Engineer: A lone tryptophan sits in the helical site on our target, a bacterial four helix bundle protein.

The target sequence is: MSGNSVKDYKDLIVWQRGIVLVKRIYQLTQNFPAEEKFGLISQMRRAAVSIPSNIAEGQARHTTQQFIQFLSIAEGSIAELDTQLIVAVELGYCTKAESNDSFVLITELRKMLSTLRKKLSH

The starting minibinder, 75 residues long, is: MSLNKEESEAQLQQAVDDFEAASAGASPEEKARLAVATMRRLIETYVRWDGPEDEEPVLVFLGKQYQRLLELAHQ

Modelled complex:
Amino acid sequence: MSGNSVKDYKDLIVWQRGIVLVKRIYQLTQNFPAEEKFGLISQMRRAAVSIPSNIAEGQARHTTQQFIQFLSIAEGSIAELDTQLIVAVELGYCTKAESNDSFVLITELRKMLSTLRKKLSH
Amino acid sequence: MSLNKEESEAQLQQAVDDFEAASAGASPEEKARLAVATMRRLIETYVRWDGPEDEEPVLVFLGKQYQRLLELAHQ
């Protein structure tokens, strides 16, 4: 097999890392104040789920341009979640120590998605 | 509600088994819709898994089921 496919191992890894981030965000937000249930908690969980969901939708599509479009949406969700996590720390809902693993995953995913999208844009 | 390893792997496999059955003979558009729904089930199941996020056996199994789903969706 000489060509790349949408099922490339690197594409699988980026989706898997997105799933791990979702779990970390659900665990982290469990201890946020109850008044945030329909505020920051819901918003962070939605942004986190959007990351692997858009990667997966891009992978299920049939054109490279569609895949690039969905990867761009996932990158936007990473930026949104990053900001929301910063806000959560500033409001004292979690500590920097408690959020560190989530920030590491966000940074990793941003780099992986940027690299993948740039490769596909050739 | 949390899940143990065996429960998680069984639910992950069941999600893709259900997709395979439901998508038989479906149009490409319907397969895509069913695949997105199935990916959500995989996410929800993995979130309920009660072990470490990086415990390789369950994460590896999730990856295998996700790869299987993509292969079926592109048939």
């Amino acid at each position: 097999m000489s060509g790349n496919s949408v099922k490339d191992y690197k594409d699988l890894i980026v989706w898997q890392r997105g799933i791990v981030l979702v779990k970390r965000i659900y665990q982290l937000t469990q201890n946020f104040p109850a008044e945030e249930k329909f505020g920051l908690i819901s918003q962070m969980r939605r942004a986190a789920v959007s990351i692997p969901s858009n990667i997966a939708e891009g992978q299920a599509r049939h054109t490279t341009q569609q895949f690039i479009q969905f990867l761009s949406i996932a990158e936007g969700s990473i930026a949104e979640l990053d900001t929301q996590l910063i806000v959560a720390v500033e409001l004292g809902y979690c500590t920097k120590a408690e959020s560190n693993d989530s920030f590491v995953l966000i940074t990793e995913l941003r780099k992986m998605l940027s690299t993948l999208r740039k490769k596909l844009s050739h | 509600m949390s899940l143990n390893k065996e429960e998680s792997e069984a639910q992950l496999q069941q999600a893709v088994d259900d997709f395979e059955a439901a998508s038989a003979g479906a149009s490409p558009e319907e397969k895509a819709r069913l695949a997105v729904a199935t990916m959500r089930r995989l996410i929800e199941t993995y979130v309920r898994w009660d072990g470490p996020e990086d415990e390789e056996p369950v994460l590896v199994f999730l990856g295998k089921q996700y790869q299987r789903l993509l292969e079926l969706a592109h048939q």

Analyst: All the structures and outcomes here are computed from models of the binding interface, not measured. Each variant makes substitutions in the current lead, the best binder so far, and is compared with it.

Engineer: What does L42R+D50A+E71D do?

Analyst: It is a poorer predicted binder. It puts a charge in place of a helix 2 leucine, removes a loop's acidic side chain and shortens another in helix 3. Neither this variant nor the start docks reliably, so contacts cannot explain the difference.

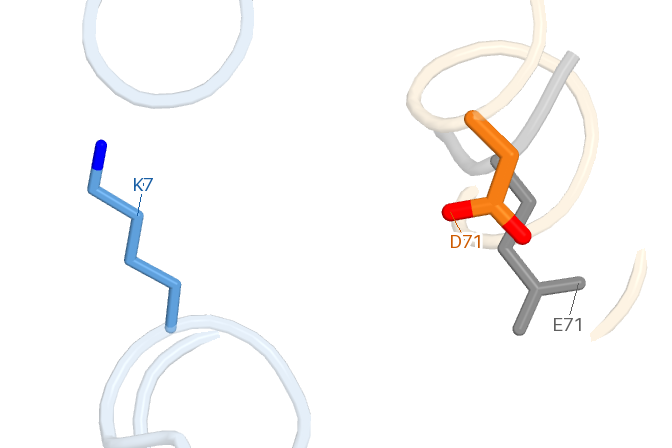
Binder E71D is shown near target K7, with the old side chain gray, the new one orange and the target residue blue. The close-ups each come from a single predicted structure, whose polar contacts are dashed; the description keeps to bonds found in a majority of the models.

Engineer: And E53D+E71D, both in helix 3?

Analyst: Predicted affinity is about unchanged, and the start remains the current lead. Both side chains shorten but keep their charge, and the binding position stays uncertain.

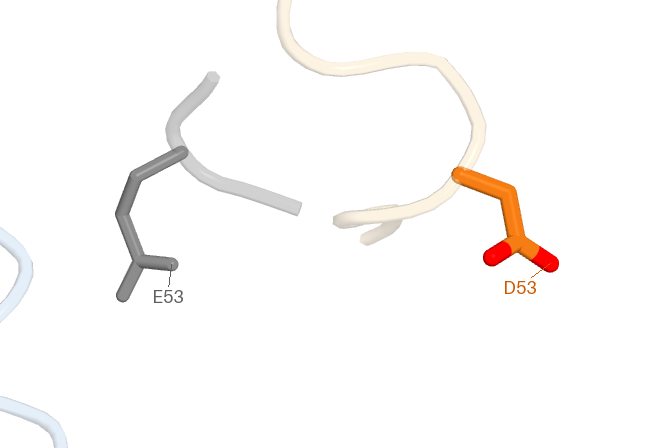
Binder E53D is shown with the old binder laid onto the new pose and no target residue near enough to draw.

Engineer: What about Y46G in helix 2?

Analyst: Predicted affinity is lower. There is no dependable pose to interpret, but glycine removes an aromatic ring and tends to loosen helices, and either could matter.

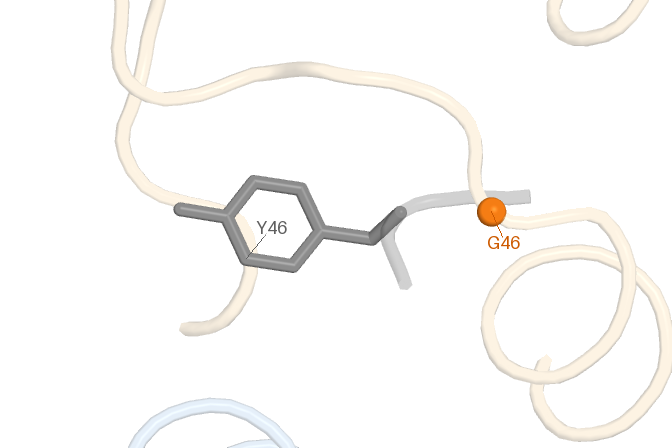
Binder Y46G is shown with the old binder overlaid on the new pose and no target residue in range.

Engineer: How does V47S+L62R+L70Y fare?

Analyst: This is a poorer predicted binder. Hydrophobic side chains in helices 2 and 3 become more polar or charged, but with the docking still unresolved, the cause is unclear.

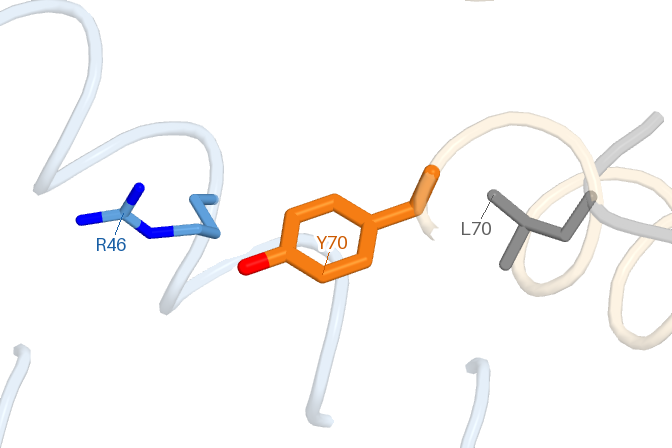
Binder L70Y appears near target R46, with the old binder laid onto the new pose.

Engineer: What happens with W49H+L59F?

Analyst: Predicted affinity is higher, and this becomes the current lead. A defined pose emerges: the backbone of binder H49, in a loop, hydrogen-bonds to target K23, while binder F59 in helix 3 rests against target Q16 and V20. The ring plausibly suits their nonpolar surfaces, though either substitution could be responsible.

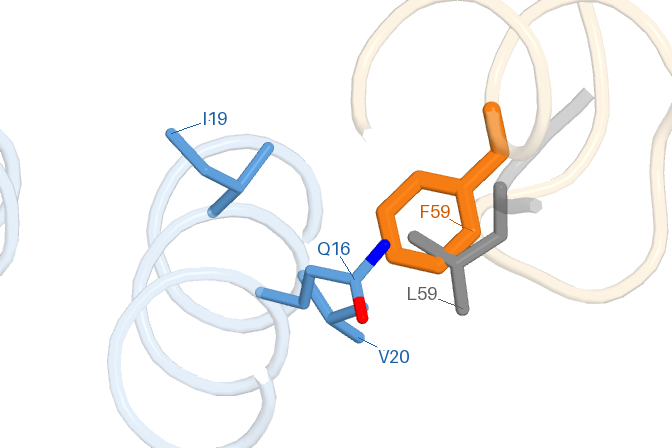
Binder L59F is shown with target Q16, I19 and V20.

Engineer: From there, what about L62P+Q67D in helix 3?

Analyst: It is a much poorer predicted binder. In the current lead, L62 lies against target W15 and Q67 grazes target L12, whereas the variant has no reliable pose. Proline may break the helix, and aspartate may sit badly beside leucine.

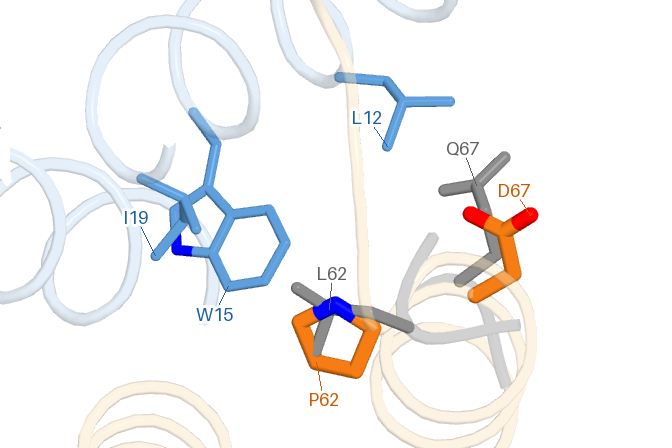
Binder L62P+Q67D is overlaid on the earlier pose beside target L12, W15 and I19.

Engineer: And F59E+Y66P+H74S, along the same helix?

Analyst: Predicted affinity falls. Binder Y66 normally nestles among target L12, W15, A56 and Q59, hydrogen-bonding to that glutamine, whose backbone also bonds to binder H74. With both replaced, along with the binder's F59 ring, the pose becomes uncertain. Lost packing and a proline kink could both contribute.

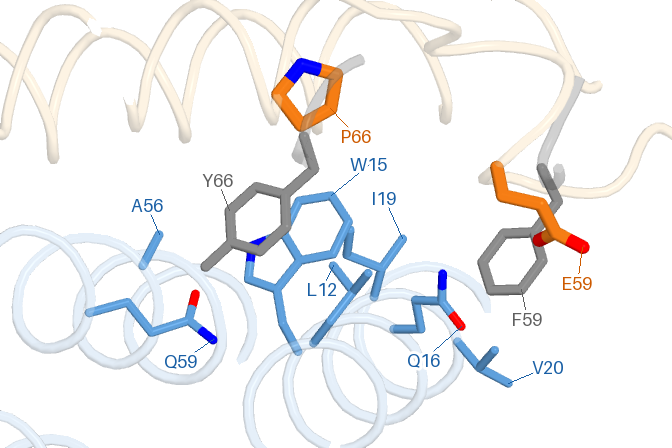
Binder F59E+Y66P is shown with target L12, W15, Q16, I19, V20, A56 and Q59.

Engineer: What does G51Q+H74M give?

Analyst: A poorer predicted binder, with no settled pose. In the current lead, the G51 backbone hydrogen-bonds to target K23, and H74 to the backbone of target Q59. Glycine may allow a loop shape that glutamine resists, and methionine cannot replace histidine as a hydrogen-bond donor.

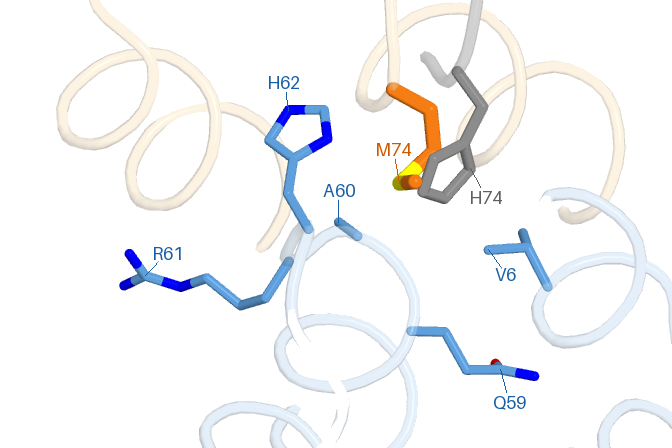
Binder H74M is shown with target V6, Q59, A60, R61 and H62.

Engineer: How about M39A+Y46F in helix 2?

Analyst: This is a much better predicted binder, and both substitutions carry forward. Binder M39 packed against target A56, while alanine only brushes target W15 and A56. Binder F46 keeps tyrosine's contacts with target I19 and K23 and adds a backbone hydrogen bond to that lysine. Binder L42 now reaches target W15, and binder L62 reaches target I19. Trimming may let the helices settle closer, but neither substitution is tested alone.

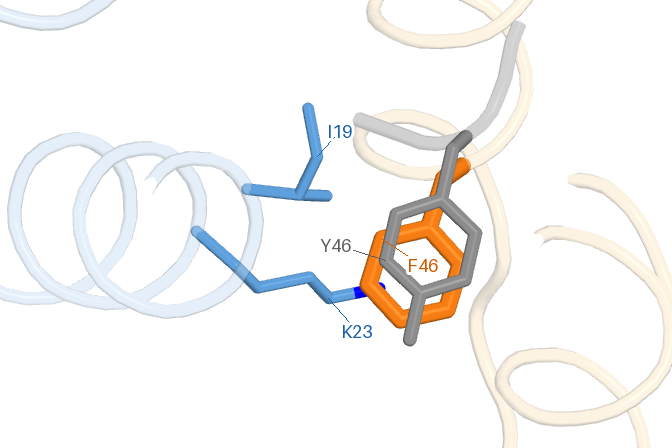
Binder Y46F is shown with target I19 and K23.

Engineer: What about E29Y+E55Y?

Analyst: Predicted affinity is much lower. Binder E29 in helix 2 forms a salt bridge with target R61, and binder E55 in helix 3 forms one with target K23. Neutral tyrosines cannot preserve that charge pairing, which may be why the variant docks unreliably.

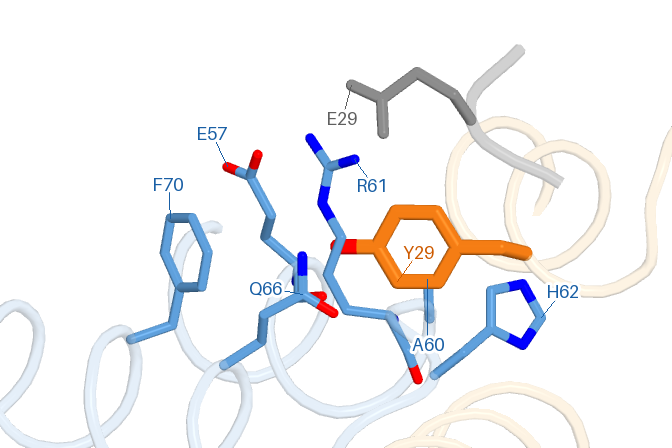
Binder E29Y is overlaid on the earlier pose near target E57, A60, R61 and H62.

Engineer: And Y66I alone?

Analyst: Predicted affinity drops sharply. Isoleucine is hydrophobic but lacks the ring that fits among target L12, W15, A56 and Q59, and the hydroxyl available for hydrogen bonding. No convincing pose remains, suggesting that hydrophobicity alone is insufficient here.

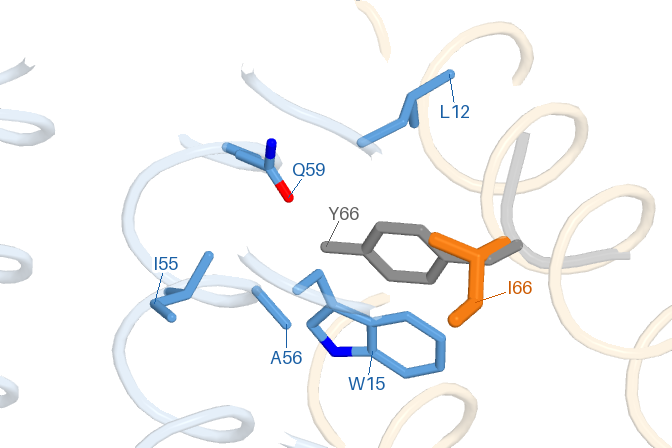
Binder Y66I is overlaid on the earlier pose among target L12, W15, I55, A56 and Q59.

Engineer: What does L42V+E71Q do?

Analyst: It makes a much poorer predicted binder. Valine still touches target W15, while binder position 71 loses its faint contact with target V6. Elsewhere, binder E29 loses its salt bridge to target R61, and binder L62 parts from target I19. Small changes may therefore shift how the whole binder sits.

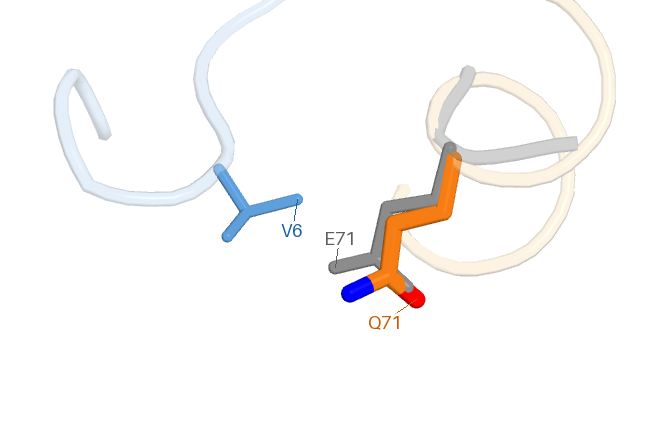
Binder E71Q is shown near target V6.

Engineer: How does I43Y+E55Y compare?

Analyst: Its predicted affinity is much lower. Binder I43 in helix 2 fits against target I19 and P52, where tyrosine may be too bulky. The binder also gives up the E55 charge that pairs with target K23, and its placement becomes uncertain.

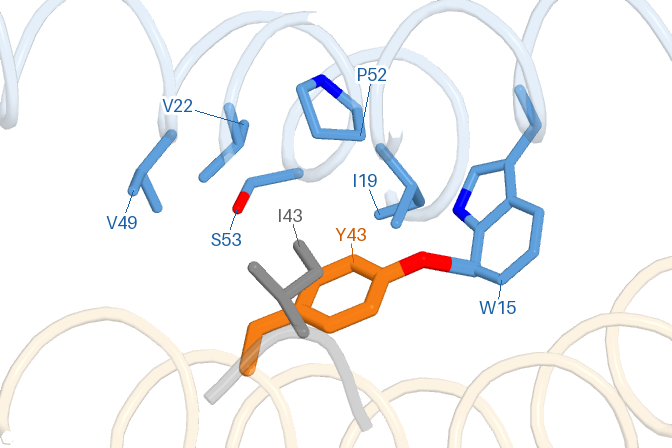
Binder I43Y is shown with target W15, I19, V22, V49, P52 and S53.

Engineer: And E29H+L62I?

Analyst: That is a much poorer predicted binder, without a dependable pose. Histidine removes the negative charge facing target R61, and isoleucine reshapes the side chain lying against target W15 and I19. Either could account for the loss.

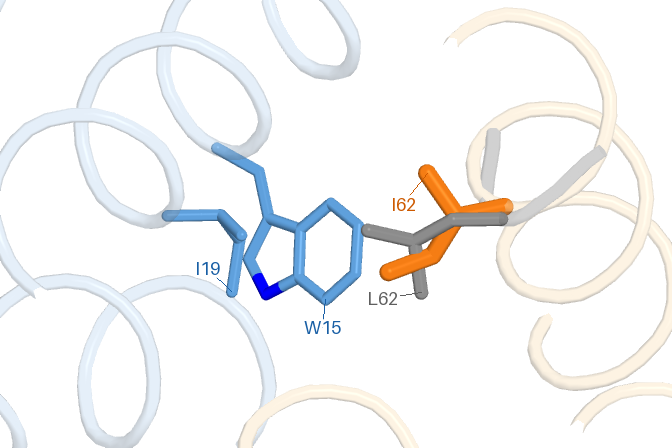
Binder L62I is shown with target W15 and I19.

Engineer: What happens with A32V+V60S+L62A?

Analyst: Predicted affinity is much higher, making this the current lead. In helix 2, binder A32 touched target A60 and R61, and valine keeps only the arginine contact. Binder position 60 in helix 3 has no steady partner before or after, and A62 merely skims target W15 and I19. Binder V47 gains target V22, while binder I43 loses target I19. These contacts do not readily explain so large a gain.

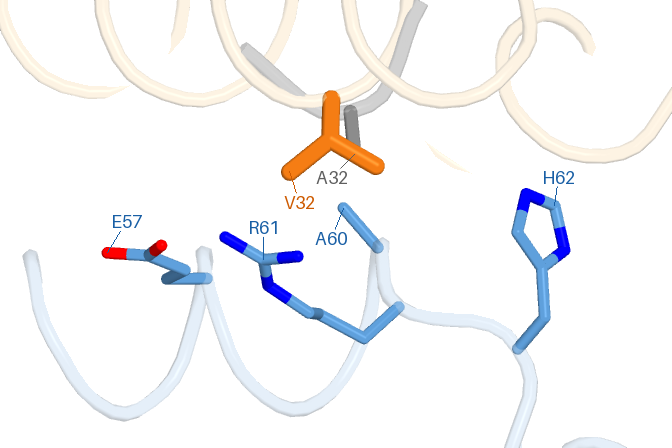
Binder A32V is shown with target E57, A60, R61 and H62.

Engineer: What about V47F+Y66I+Q67I?

Analyst: It is a much poorer predicted binder. In the current lead, V47 meets target V22 and Y26, Q67 meets target L12, and Y66 occupies its niche beside target W15. The variant cannot be placed reliably. Y66I was very costly alone and may explain this, so the other two are hard to judge.

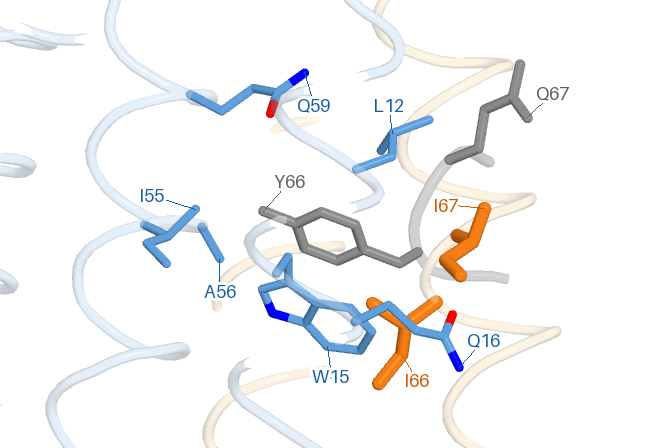
Binder Y66I+Q67I is shown with target L12, W15, Q16, I55, A56 and Q59.

Engineer: And F59N?

Analyst: The result is a better predicted binder, which becomes the current lead. Asparagine gives up the ring's contact with target V20, but retains the packing and backbone hydrogen bond with target Q16 and adds bonds to that glutamine's side chain and backbone. A small amide seems to suit this polar partner. Binder I43 also regains target I19. Target K23 gains packing from binder V47 and a side-chain bond from binder H49, while losing its bond to the backbone of binder F46.

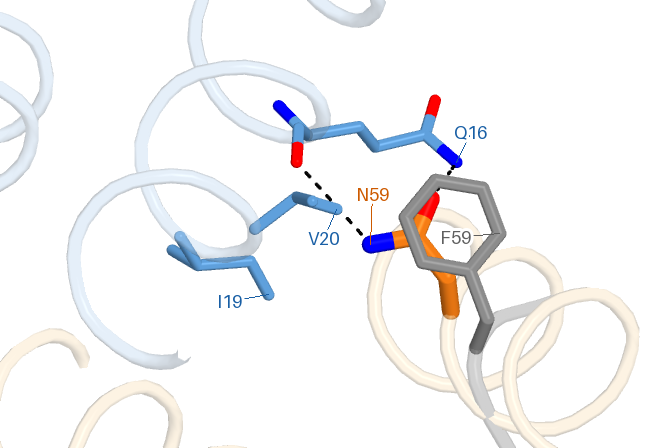
Binder F59N is shown with target Q16, I19 and V20.

Engineer: What does A35L+E71I do?

Analyst: Predicted affinity is much lower. In helix 2, binder A35 only grazed target A60, whereas leucine presses on target A56 and A60. Binder H74 also reaches target A60, and isoleucine at 71 loses the light touch on target V6. Across the site, binder I43 leaves target I19, and target K23 loses its side-chain bond to binder H49 and its salt bridge to binder E55. Added bulk may pry that side away.

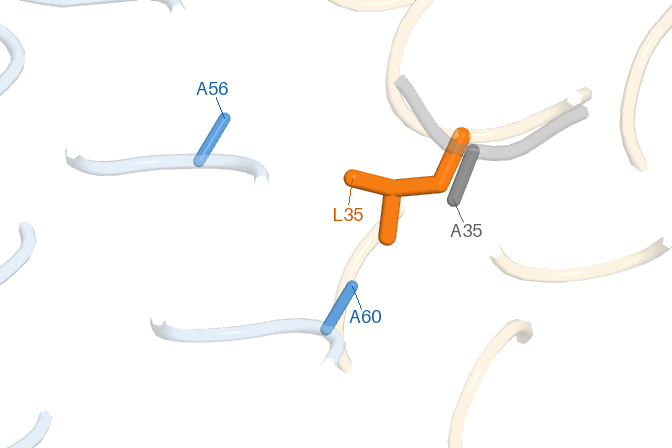
Binder A35L is shown with target A56 and A60.

Engineer: How does V32A fare?

Analyst: It is a much poorer predicted binder. Alanine still touches target R61, yet binder I43 loses target I19, and target K23 loses binder V47's packing and binder H49's side-chain bond. This isolates valine's importance in the current lead, perhaps as a support that positions helix 2.

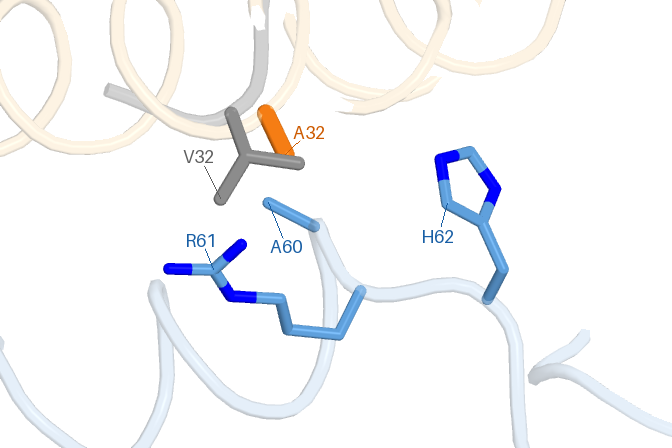
Binder V32A is shown with target A60, R61 and H62.

Engineer: Which design is best overall?

Analyst: The one carrying A32V+M39A+Y46F+W49H+L59N+V60S+L62A, a much better predicted binder than the start, with a confidently modelled interface.

Its sequence is: MSLNKEESEAQLQQAVDDFEAASAGASPEEKVRLAVATARRLIETFVRHDGPEDEEPVNSFAGKQYQRLLELAHQ

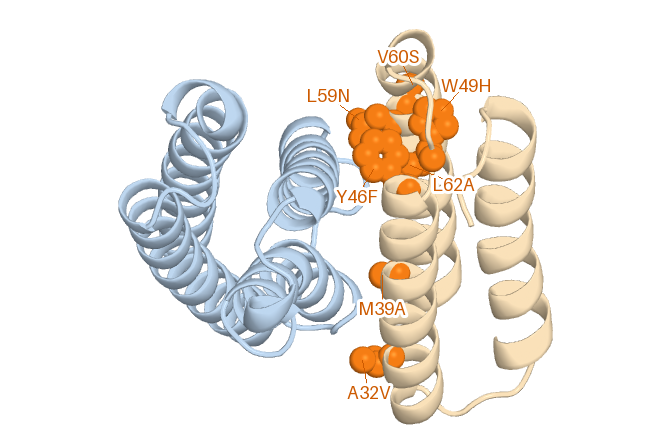
The final complex shows the target in pale blue and the binder in pale orange, with side chains that differ from the start as orange spheres.

Engineer: So what does this target want from a binder?

Analyst: The predictions favor a hydrophobic center with polar edges. Binder Y66 supplies a ring beside target L12, W15 and A56, plus a hydrogen bond to target Q59. The binder's aliphatic L42, I43 and V47 and aromatic F46 cover the patch around target W15, I19 and V22, while binder L70 meets target V6.

At the edges, they favor valine at binder position 32 against target R61, and a small amide at binder position 59 for target Q16. Binder H49 and acidic E55 engage target K23, with the glutamate also pairing with target R24. Binder R40 and H74 offer hydrogen bonds to target S53 and the backbone of target Q59, respectively.

Single substitutions give the clearest support for binder V32, N59 and Y66. Combined ones suggest, less firmly, keeping binder positions 35, 39 and 62 small, and avoiding prolines in helix 3, extra bulk at 43, and the loss of acidic side chains facing the target's positive charges.